# Side-chain replacements in a minibinder against the phosphatase TpbA

The starting design was a 63-residue minibinder that laid two helices against the tyrosine-protein phosphatase domain of TpbA, a dual specificity phosphatase from Pseudomonas aeruginosa. All complexes were computed models, and all outcomes were predicted from them rather than measured.

Target sequence: DPSINLYRMSPTLYRSALPNAQSVALLQRLQVKTVVSFIKDDDRAWLGQAPVRVVSLPTHADRVDDAEVLSVLRQLQAAEREGPVLMHCKHGNNRTGLFAAMYRIVVQGWDKQAALEEMQRGGFGDEDDMRDASAYVRGADVDGL

Starting binder sequence: SKEAEKEFSRKLIKFFGKRASDFKAKMKKLKKAGKKKEYAKVKANYDGVERILKELNQDQAAV

The two are predicted to dock like this:
């Protein structure tokens, strides 16, 4: 759904921008059980009474370190055990793009360049809005310390 | 499933364990060079990663 930048990463993981009340029916059709947010906004506001767990992990792409990425990936794993997960930030391309790229690399075994190309050129938004996320992902490989 | 959970955790341990090892090597170089601010930043990152890796390894042993 392009209106909120909604895309499927795996059978149990979706990514998006900040959803709205009109998104709830779609998320229910996709059987999303958990929404993971990287912003401070309260997802319950648009979810209303929908039976979806809300997990809040506010982050800033320019301050993300390896411990935070590891923690987020571990929490995504835990949530995916309960059913499909949606992760999002405000626009779906910087903070969410960072964790999506790291999920591709670490969990799905993608090489770094492929993950960077998806993040930057996958139609998620302007590359300038992803500068912090791109900087982190470029330095994420073993040799790039 | 338990197999998928173990595989997910192994991938995390593999990737970040290597990162932690590299951070430790970087800390040694920064300490020898007397770069205290840079050392502290890398050490904070290393300590955070190691704490979580320790938990993951403990969970793997229990499963």
């Amino acid at each position: 759904d392009p209106s909120i930048n909604l895309y499927r990463m795996s059978p149990t993981l979706y990514r998006s921008a900040l959803p709205n009340a009109q998104s709830v029916a779609l998320l229910q059709r996709l059987q999303v059980k958990t929404v993971v947010s990287f912003i401070k906004d309260d997802d319950r506001a648009w979810l209303g009474q929908a039976p979806v767990r809300v997990v809040s992990l506010p982050t800033h792409a320019d301050r993300v370190d390896d411990a935070e990425v590891l923690s987020v990936l571990r929490q995504l794993q835990a949530a995916e055990r309960e059913g499909p997960v949606l992760m999002h930030c405000k626009h779906g391309n910087n903070r969410t793009g960072l964790f999506a790229a790291m999920y591709r690399i670490v969990v799905q075994g993608w090489d770094k360049q492929a993950a960077l190309e998806e993040m930057q050129r996958g139609g998620f938004g302007d590359e300038d809005d992803m500068r912090d996320a791109s900087a982190y992902v470029r330095g994420a490989d073993v040799d790039g310390l | 499933s338990k197999e998928a959970e173990k595989e997910f955790s192994r991938k995390l341990i593999k990737f970040f364990g290597k990162r932690a090892s590299d951070f430790k090597a970087k800390m040694k170089k920064l300490k020898k060079a007397g770069k205290k601010k840079e050392y502290a930043k890398v050490k904070a990152n290393y300590d955070g990663v190691e704490r979580i890796l320790k938990e993951l390894n403990q969970d793997q042993a229990a499963v």

Binder helix 1 set Phe8, Leu12, Phe15 and Phe16 against a nonpolar surface including target Leu70, Leu73, Met102, Val106 and Val107. Further along, binder Arg19 paired with target Asp66 and reached the target's Gly139–Leu145 stretch, which was mostly loop. Helix 2 ran along the target helix bearing Asp66, Leu70 and Arg74. Each variant was compared with its parent, the best design up to that point.

## 1. p.Glu38Lys/p.Val42Ala

The helix 2 replacements p.Glu38Lys/p.Val42Ala made binding more likely, by the model. Neither original residue had a stable contact; afterwards Lys38 grazed target Leu145, and Ala42 still had none. These contacts did not explain the gain or assign it to either replacement. Both were carried forward.

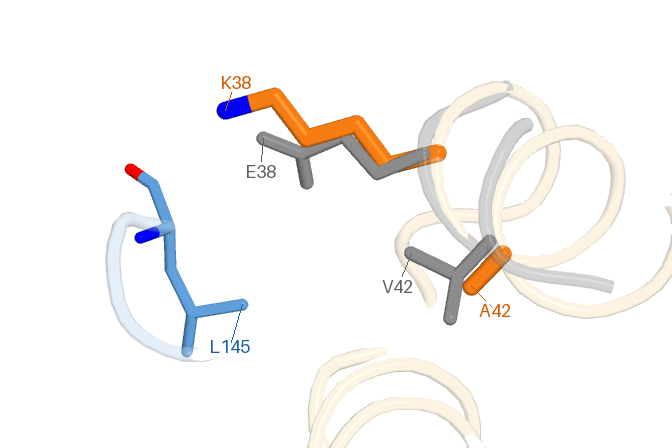
p.Glu38Lys/p.Val42Ala near target Leu145, with the old binder overlaid on the new pose, old side chains gray, new ones orange and target residues blue. Dashes in these pictures mark polar contacts in a single prediction; some don't hold up in repeat predictions, and the text doesn't count them.

## 2. p.Arg19Asn/p.Lys26Glu

With p.Arg19Asn/p.Lys26Glu, the model found the design far less likely to bind. In the parent's helix 1, Arg19 formed a salt bridge with target Asp66 and lay against target Tyr136, while Lys26 met target Leu145. The variant could not be placed reliably and was dropped. Losing two positive charges and adding a negative one near target aspartates was a plausible cause.

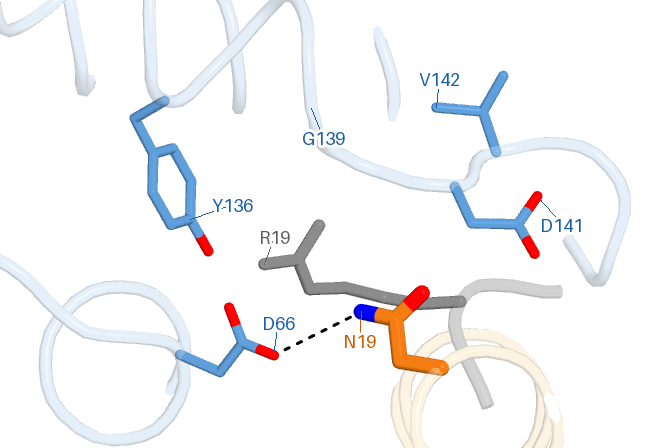
p.Arg19Asn with target Asp66, Tyr136, Gly139, Asp141 and Val142.

## 3. p.Ser1Glu

The N-terminal replacement p.Ser1Glu lowered the predicted likelihood of binding. Ser1 had brushed target Arg81; Glu1 made a backbone hydrogen bond to it, while binder Glu5 lost its salt bridge to that arginine. This may have been a poor exchange, and Ser1 was kept.

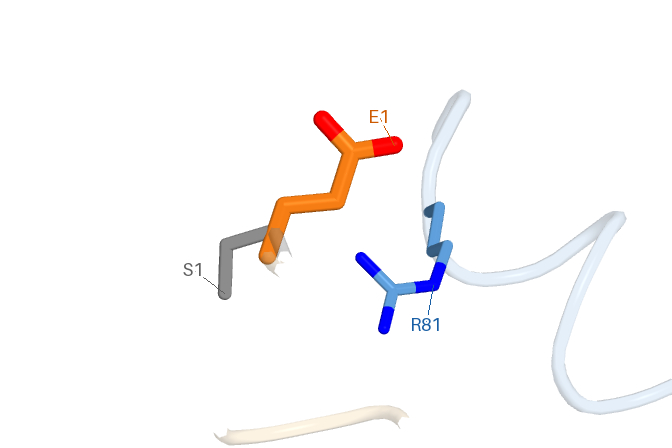
p.Ser1Glu beside target Arg81.

## 4. p.Val49Asn

By the model, p.Val49Asn was probably less likely to bind. On helix 2, valine's light contact with target Asp66 became a hydrogen bond. Asparagine favors helices only weakly and is costly to strip of water, which may have outweighed the new bond. The parent was retained.

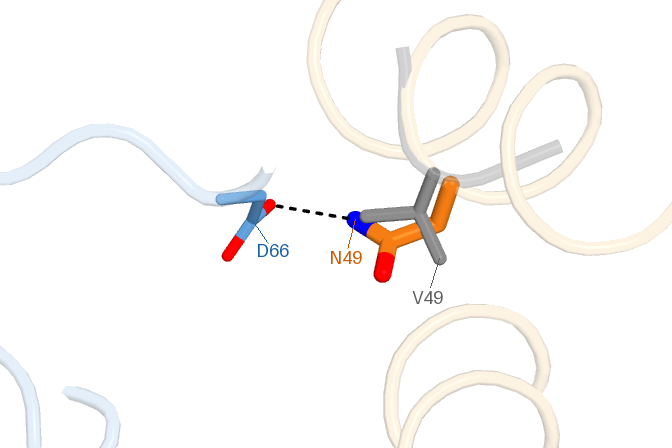
p.Val49Asn beside target Asp66.

## 5. p.Asp22Trp

The replacement p.Asp22Trp probably reduced the modelled chance of binding. Asp22, on helix 1, had rested on target Val142, whereas tryptophan spread over target Gly139, Ala140, Asp141 and Leu145. The broader contact did not explain the result, and the replacement was set aside.

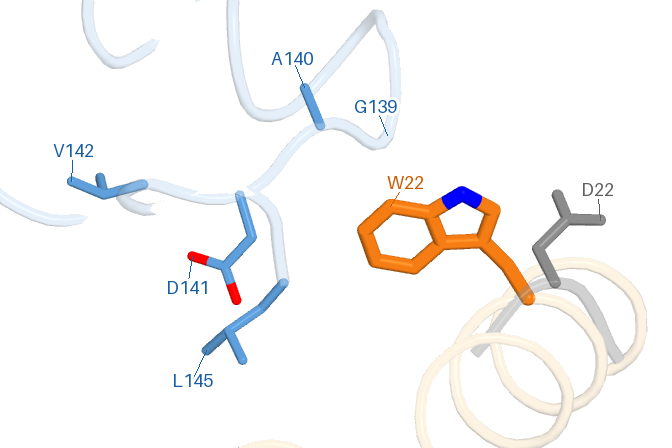
p.Asp22Trp with target Gly139 through Val142 and Leu145.

## 6. p.Leu56Asp

Binding became less likely in the model with p.Leu56Asp. Leu56, late in helix 2, had lightly touched target Leu70 and Arg74. Aspartate formed a salt bridge with that arginine, but the binder shifted and its Phe8 left target Leu73 and Arg74. The ion pair apparently did not repay the disturbed packing, and Leu56 stayed.

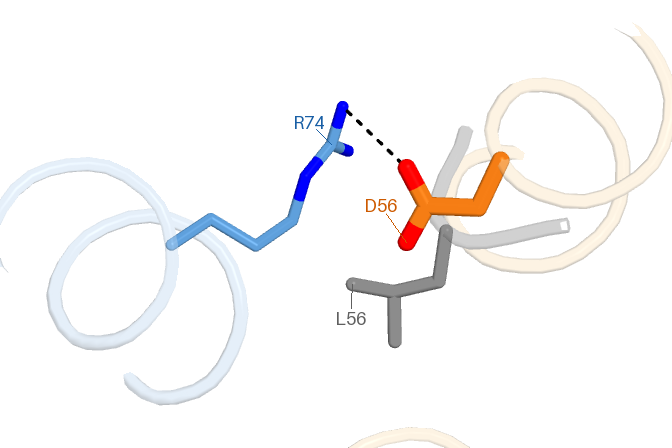
p.Leu56Asp beside target Arg74, with the old binder overlaid on the new pose.

## 7. p.Lys26Leu/p.Lys41Ala

The variant p.Lys26Leu/p.Lys41Ala was more likely to bind, by the model. Lys26 had met only target Leu145, whereas Leu26 also reached target Ala140 and Val142. On helix 2, Ala41 settled against target Leu145, where lysine had made no lasting contact. Nonpolar side chains plausibly suited this hydrophobic patch, although neither replacement was tested alone. Both entered the parent.

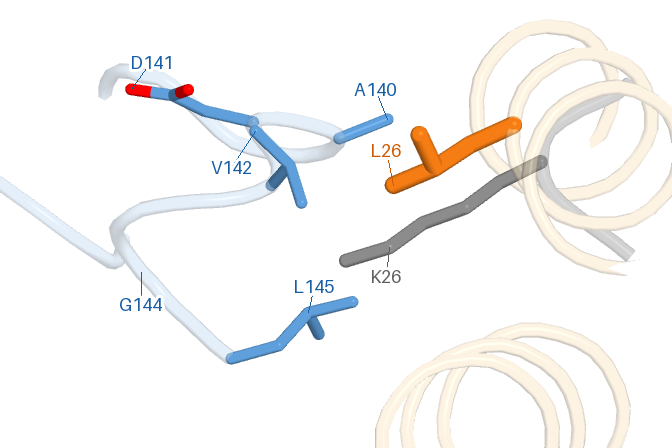
p.Lys26Leu with target Ala140, Asp141, Val142, Gly144 and Leu145.

## 8. p.Phe15Tyr

The predicted likelihood of binding was essentially unchanged by p.Phe15Tyr. Either ring, projecting from helix 1, lay against target Met102, Ile105 and Val106, suggesting that the hydroxyl added little. Phe15 was retained.

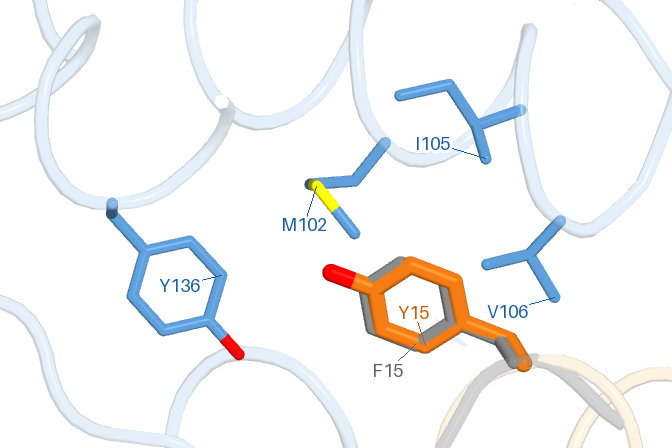
p.Phe15Tyr with target Met102, Ile105, Val106 and Tyr136.

## 9. p.Ser9Leu

The model rated p.Ser9Leu more likely to bind. Ser9 had no persistent target contact, and Leu9 only skimmed target Arg74. So small a contact hardly explained the gain; leucine's stronger helical preference may have steadied helix 1. Leu9 was carried forward.

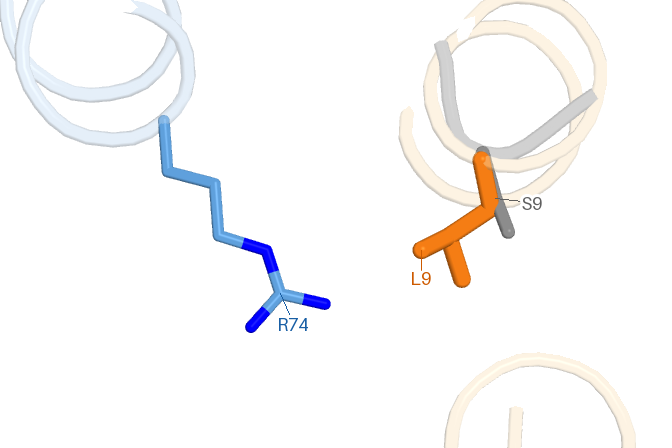
p.Ser9Leu beside target Arg74.

## 10. p.Val49Leu

With p.Val49Leu, binding was predicted to be slightly more likely. The longer side chain rested against target Asp66, which valine had scarcely reached, and binder Leu12 regained contact with target Leu73. Together with variant 4, this suggested that nonpolar packing served position 49 better than a hydrogen bond. This variant became the parent.

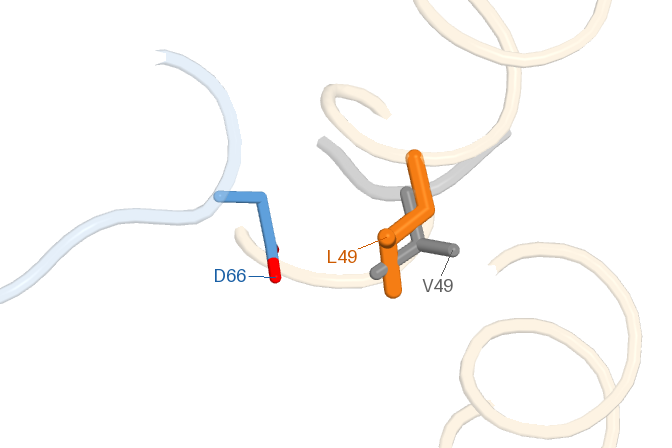
p.Val49Leu beside target Asp66.

## 11. p.Arg19Met

The replacement p.Arg19Met left the design less likely to bind, by the model. Methionine still lay against target Tyr136 but lost arginine's hydrogen bond to that residue's backbone and its salt bridge with target Asp66. This pointed to a role for the charged tip, consistent with variant 2. Arg19 was kept.

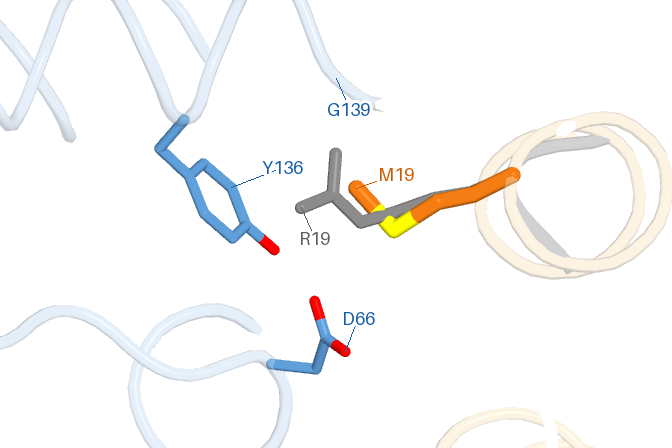
p.Arg19Met with target Asp66, Tyr136 and Gly139.

## 12. p.Lys38Tyr/p.Asn45Tyr

In the model, p.Lys38Tyr/p.Asn45Tyr was about as likely to bind as its parent. Tyr38 kept lysine's packing against target Val142 and Leu145 but lacked its hydrogen bond to the valine's backbone. Tyr45 leaned on target Leu145, which Asn45 had only brushed. The added aromatic bulk brought no evident benefit and was not adopted.

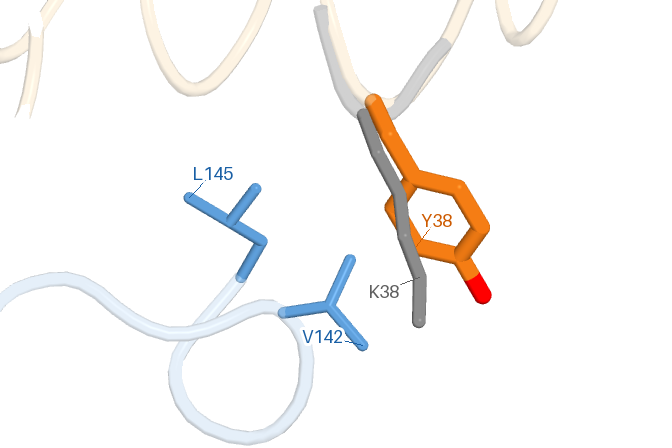
p.Lys38Tyr with target Val142 and Leu145.

## 13. p.Met27Val/p.Ala41Lys

The pair p.Met27Val/p.Ala41Lys made little difference to the predicted chance of binding. Neither side chain at position 27 engaged the target steadily. Lys41 kept alanine's contact with target Leu145 and added a hydrogen bond to its backbone. Tolerance of the restored lysine hinted that alanine was not essential there. The parent stood.

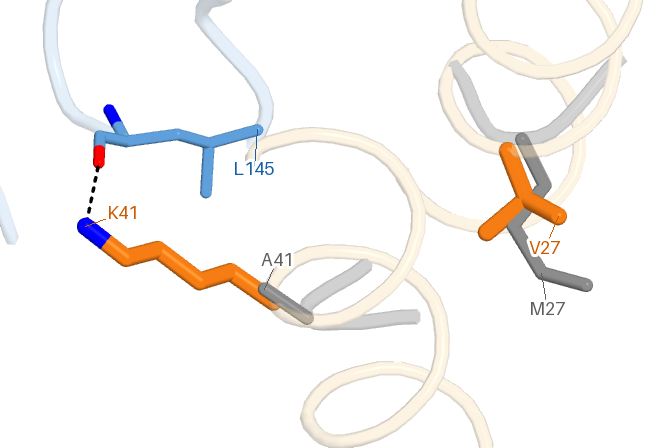
p.Met27Val/p.Ala41Lys with target Leu145.

## 14. p.Phe15Tyr

Introduced into the updated parent, p.Phe15Tyr again left binding about equally likely, by the model. The contacts with target Met102, Ile105 and Val106 persisted, supporting the view that this patch accepted either ring. Phe15 remained.

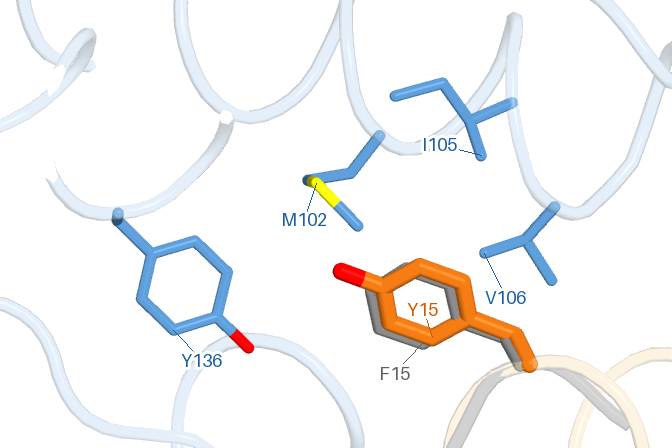
p.Phe15Tyr among target Met102, Ile105, Val106 and Tyr136.

## 15. p.Phe23Met

The modelled likelihood of binding held roughly level with p.Phe23Met. On helix 1, phenylalanine's contact with target Ala140 became marginal with methionine, while binder Lys29 picked up target Val142. Either the ring mattered little or nearby contacts compensated. The parent was kept.

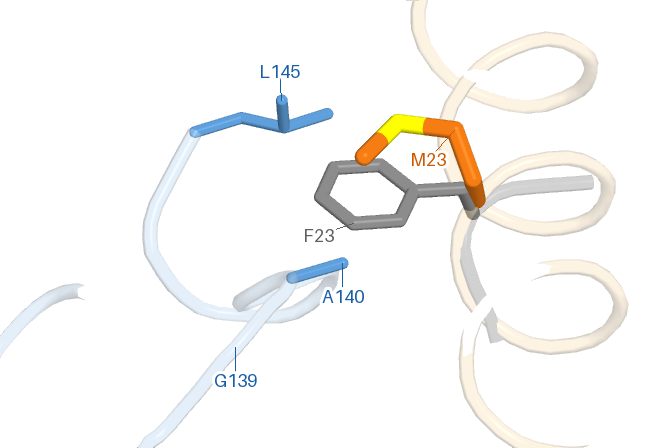
p.Phe23Met with target Gly139, Ala140 and Leu145.

## 16. p.Phe8Gln/p.Leu49Lys

The variant p.Phe8Gln/p.Leu49Lys was far less likely to bind, by the model. Phe8 had covered target Leu73, Arg74 and Gln77; glutamine left the first two and hydrogen-bonded to target Arg81 and the backbone of target Gln77. Lys49 formed a salt bridge with target Asp66, while binder Arg19 lost its own. Lost nonpolar packing, competition for the aspartate, or both could have been responsible. Neither replacement was kept.

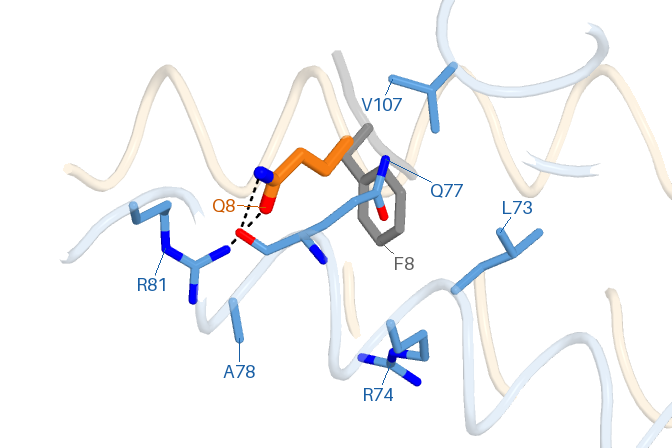
p.Phe8Gln with target Leu73, Arg74, Gln77, Ala78, Arg81 and Val107.

## 17. p.Leu12Lys

After p.Leu12Lys, the predicted likelihood of binding fell sharply. Leu12 had sat on target Leu70 and Leu73, in the middle of helix 1's nonpolar face, and the variant had no dependable placement. The cost of burying a charge against two leucines was the likely reason. Leu12 was retained.

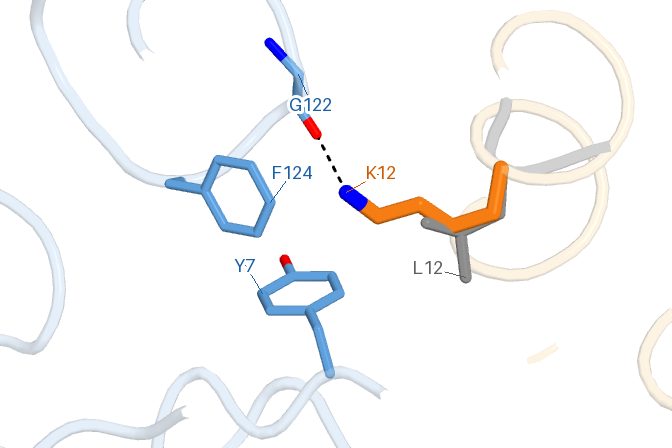
p.Leu12Lys with target Tyr7, Gly122 and Phe124, the old binder overlaid on the new pose.

## 18. p.Glu5Asp/p.Leu26Gln

The model judged p.Glu5Asp/p.Leu26Gln about as likely to bind as the parent. Asp5 formed a salt bridge with target Arg81, which Glu5 had only grazed. Gln26 kept leucine's contacts with target Ala140 and Leu145 but lost target Asp141. At least in this pairing, position 26 seemed to accept an uncharged polar residue. The parent was unchanged.

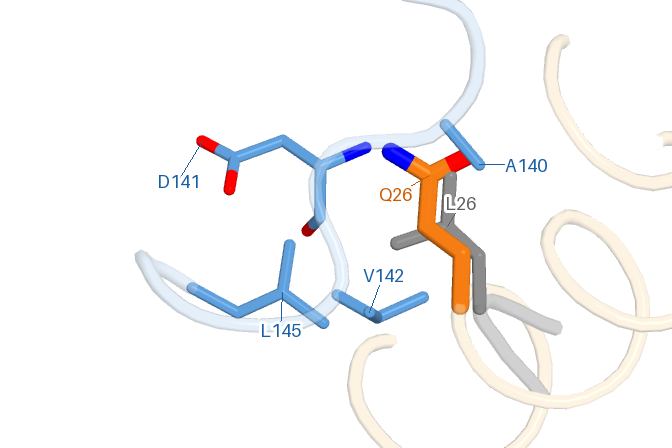
p.Leu26Gln with target Ala140, Asp141, Val142 and Leu145.

## 19. p.Phe8Tyr/p.Asn45Ile

With p.Phe8Tyr/p.Asn45Ile, the computed chance of binding stayed much the same. Tyr8 remained against target Arg74 and Gln77, reached target Val107, and traded packing against target Leu73 for a hydrogen bond to its backbone. Ile45, like asparagine, only skimmed target Asp66 and Leu145. Keeping a ring at position 8 may have preserved the fit. Neither replacement was adopted.

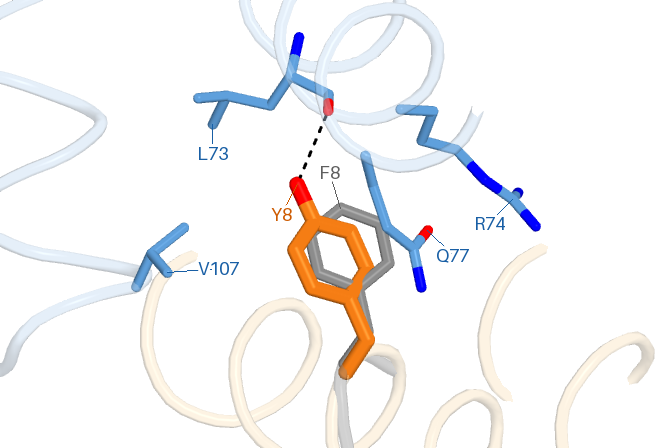
p.Phe8Tyr with target Leu73, Arg74, Gln77 and Val107.

## The final design and the target's preferences

The best design was variant 10, which carried p.Ser9Leu/p.Lys26Leu/p.Glu38Lys/p.Lys41Ala/p.Val42Ala/p.Val49Leu. By the model, it was far more likely to bind than the starting design, and its interface was predicted with confidence.

Final binder sequence: SKEAEKEFLRKLIKFFGKRASDFKALMKKLKKAGKKKKYAAAKANYDGLERILKELNQDQAAV

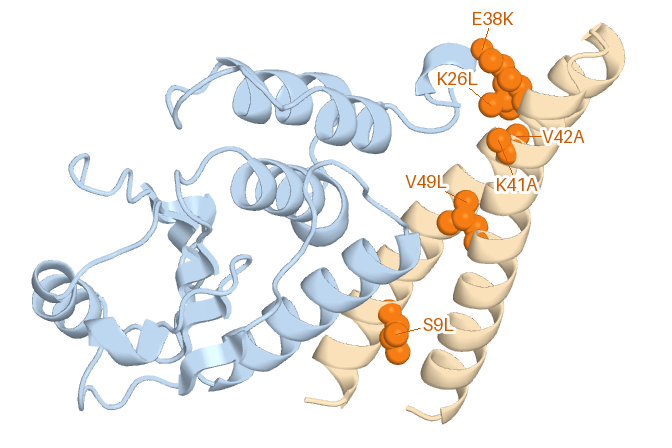
The final complex, with the target pale blue, the binder pale orange and side chains that differ from the start as orange spheres.

The predictions favored a largely nonpolar face on binder helix 1: an aromatic ring at position 8, leucine at 12 against target Leu70 and Leu73, and phenylalanine or tyrosine at 15 against target Met102, Ile105 and Val106. They also favored arginine at 19, linking target Asp66 and Tyr136. On helix 2, leucine was preferred at 49 and 56. Binder Lys11, Phe16, Ile52 and Asp59 also lined the interface but were never varied.

Around target Ala140 to Leu145, the predictions favored binder Leu26 with Ala41, and Lys38 with Ala42, though this region tolerated several alternatives. Leucine at binder position 9 helped despite minimal contact.

The predictions argued against a charge at binder position 12 or 56, glutamate at position 1, removal of Arg19, and polar replacements at 8 and 49 together. Tryptophan at 22 and asparagine at 49 were probably unfavorable too. New hydrogen bonds or salt bridges did not improve the predicted outcome when they came at the expense of nonpolar packing.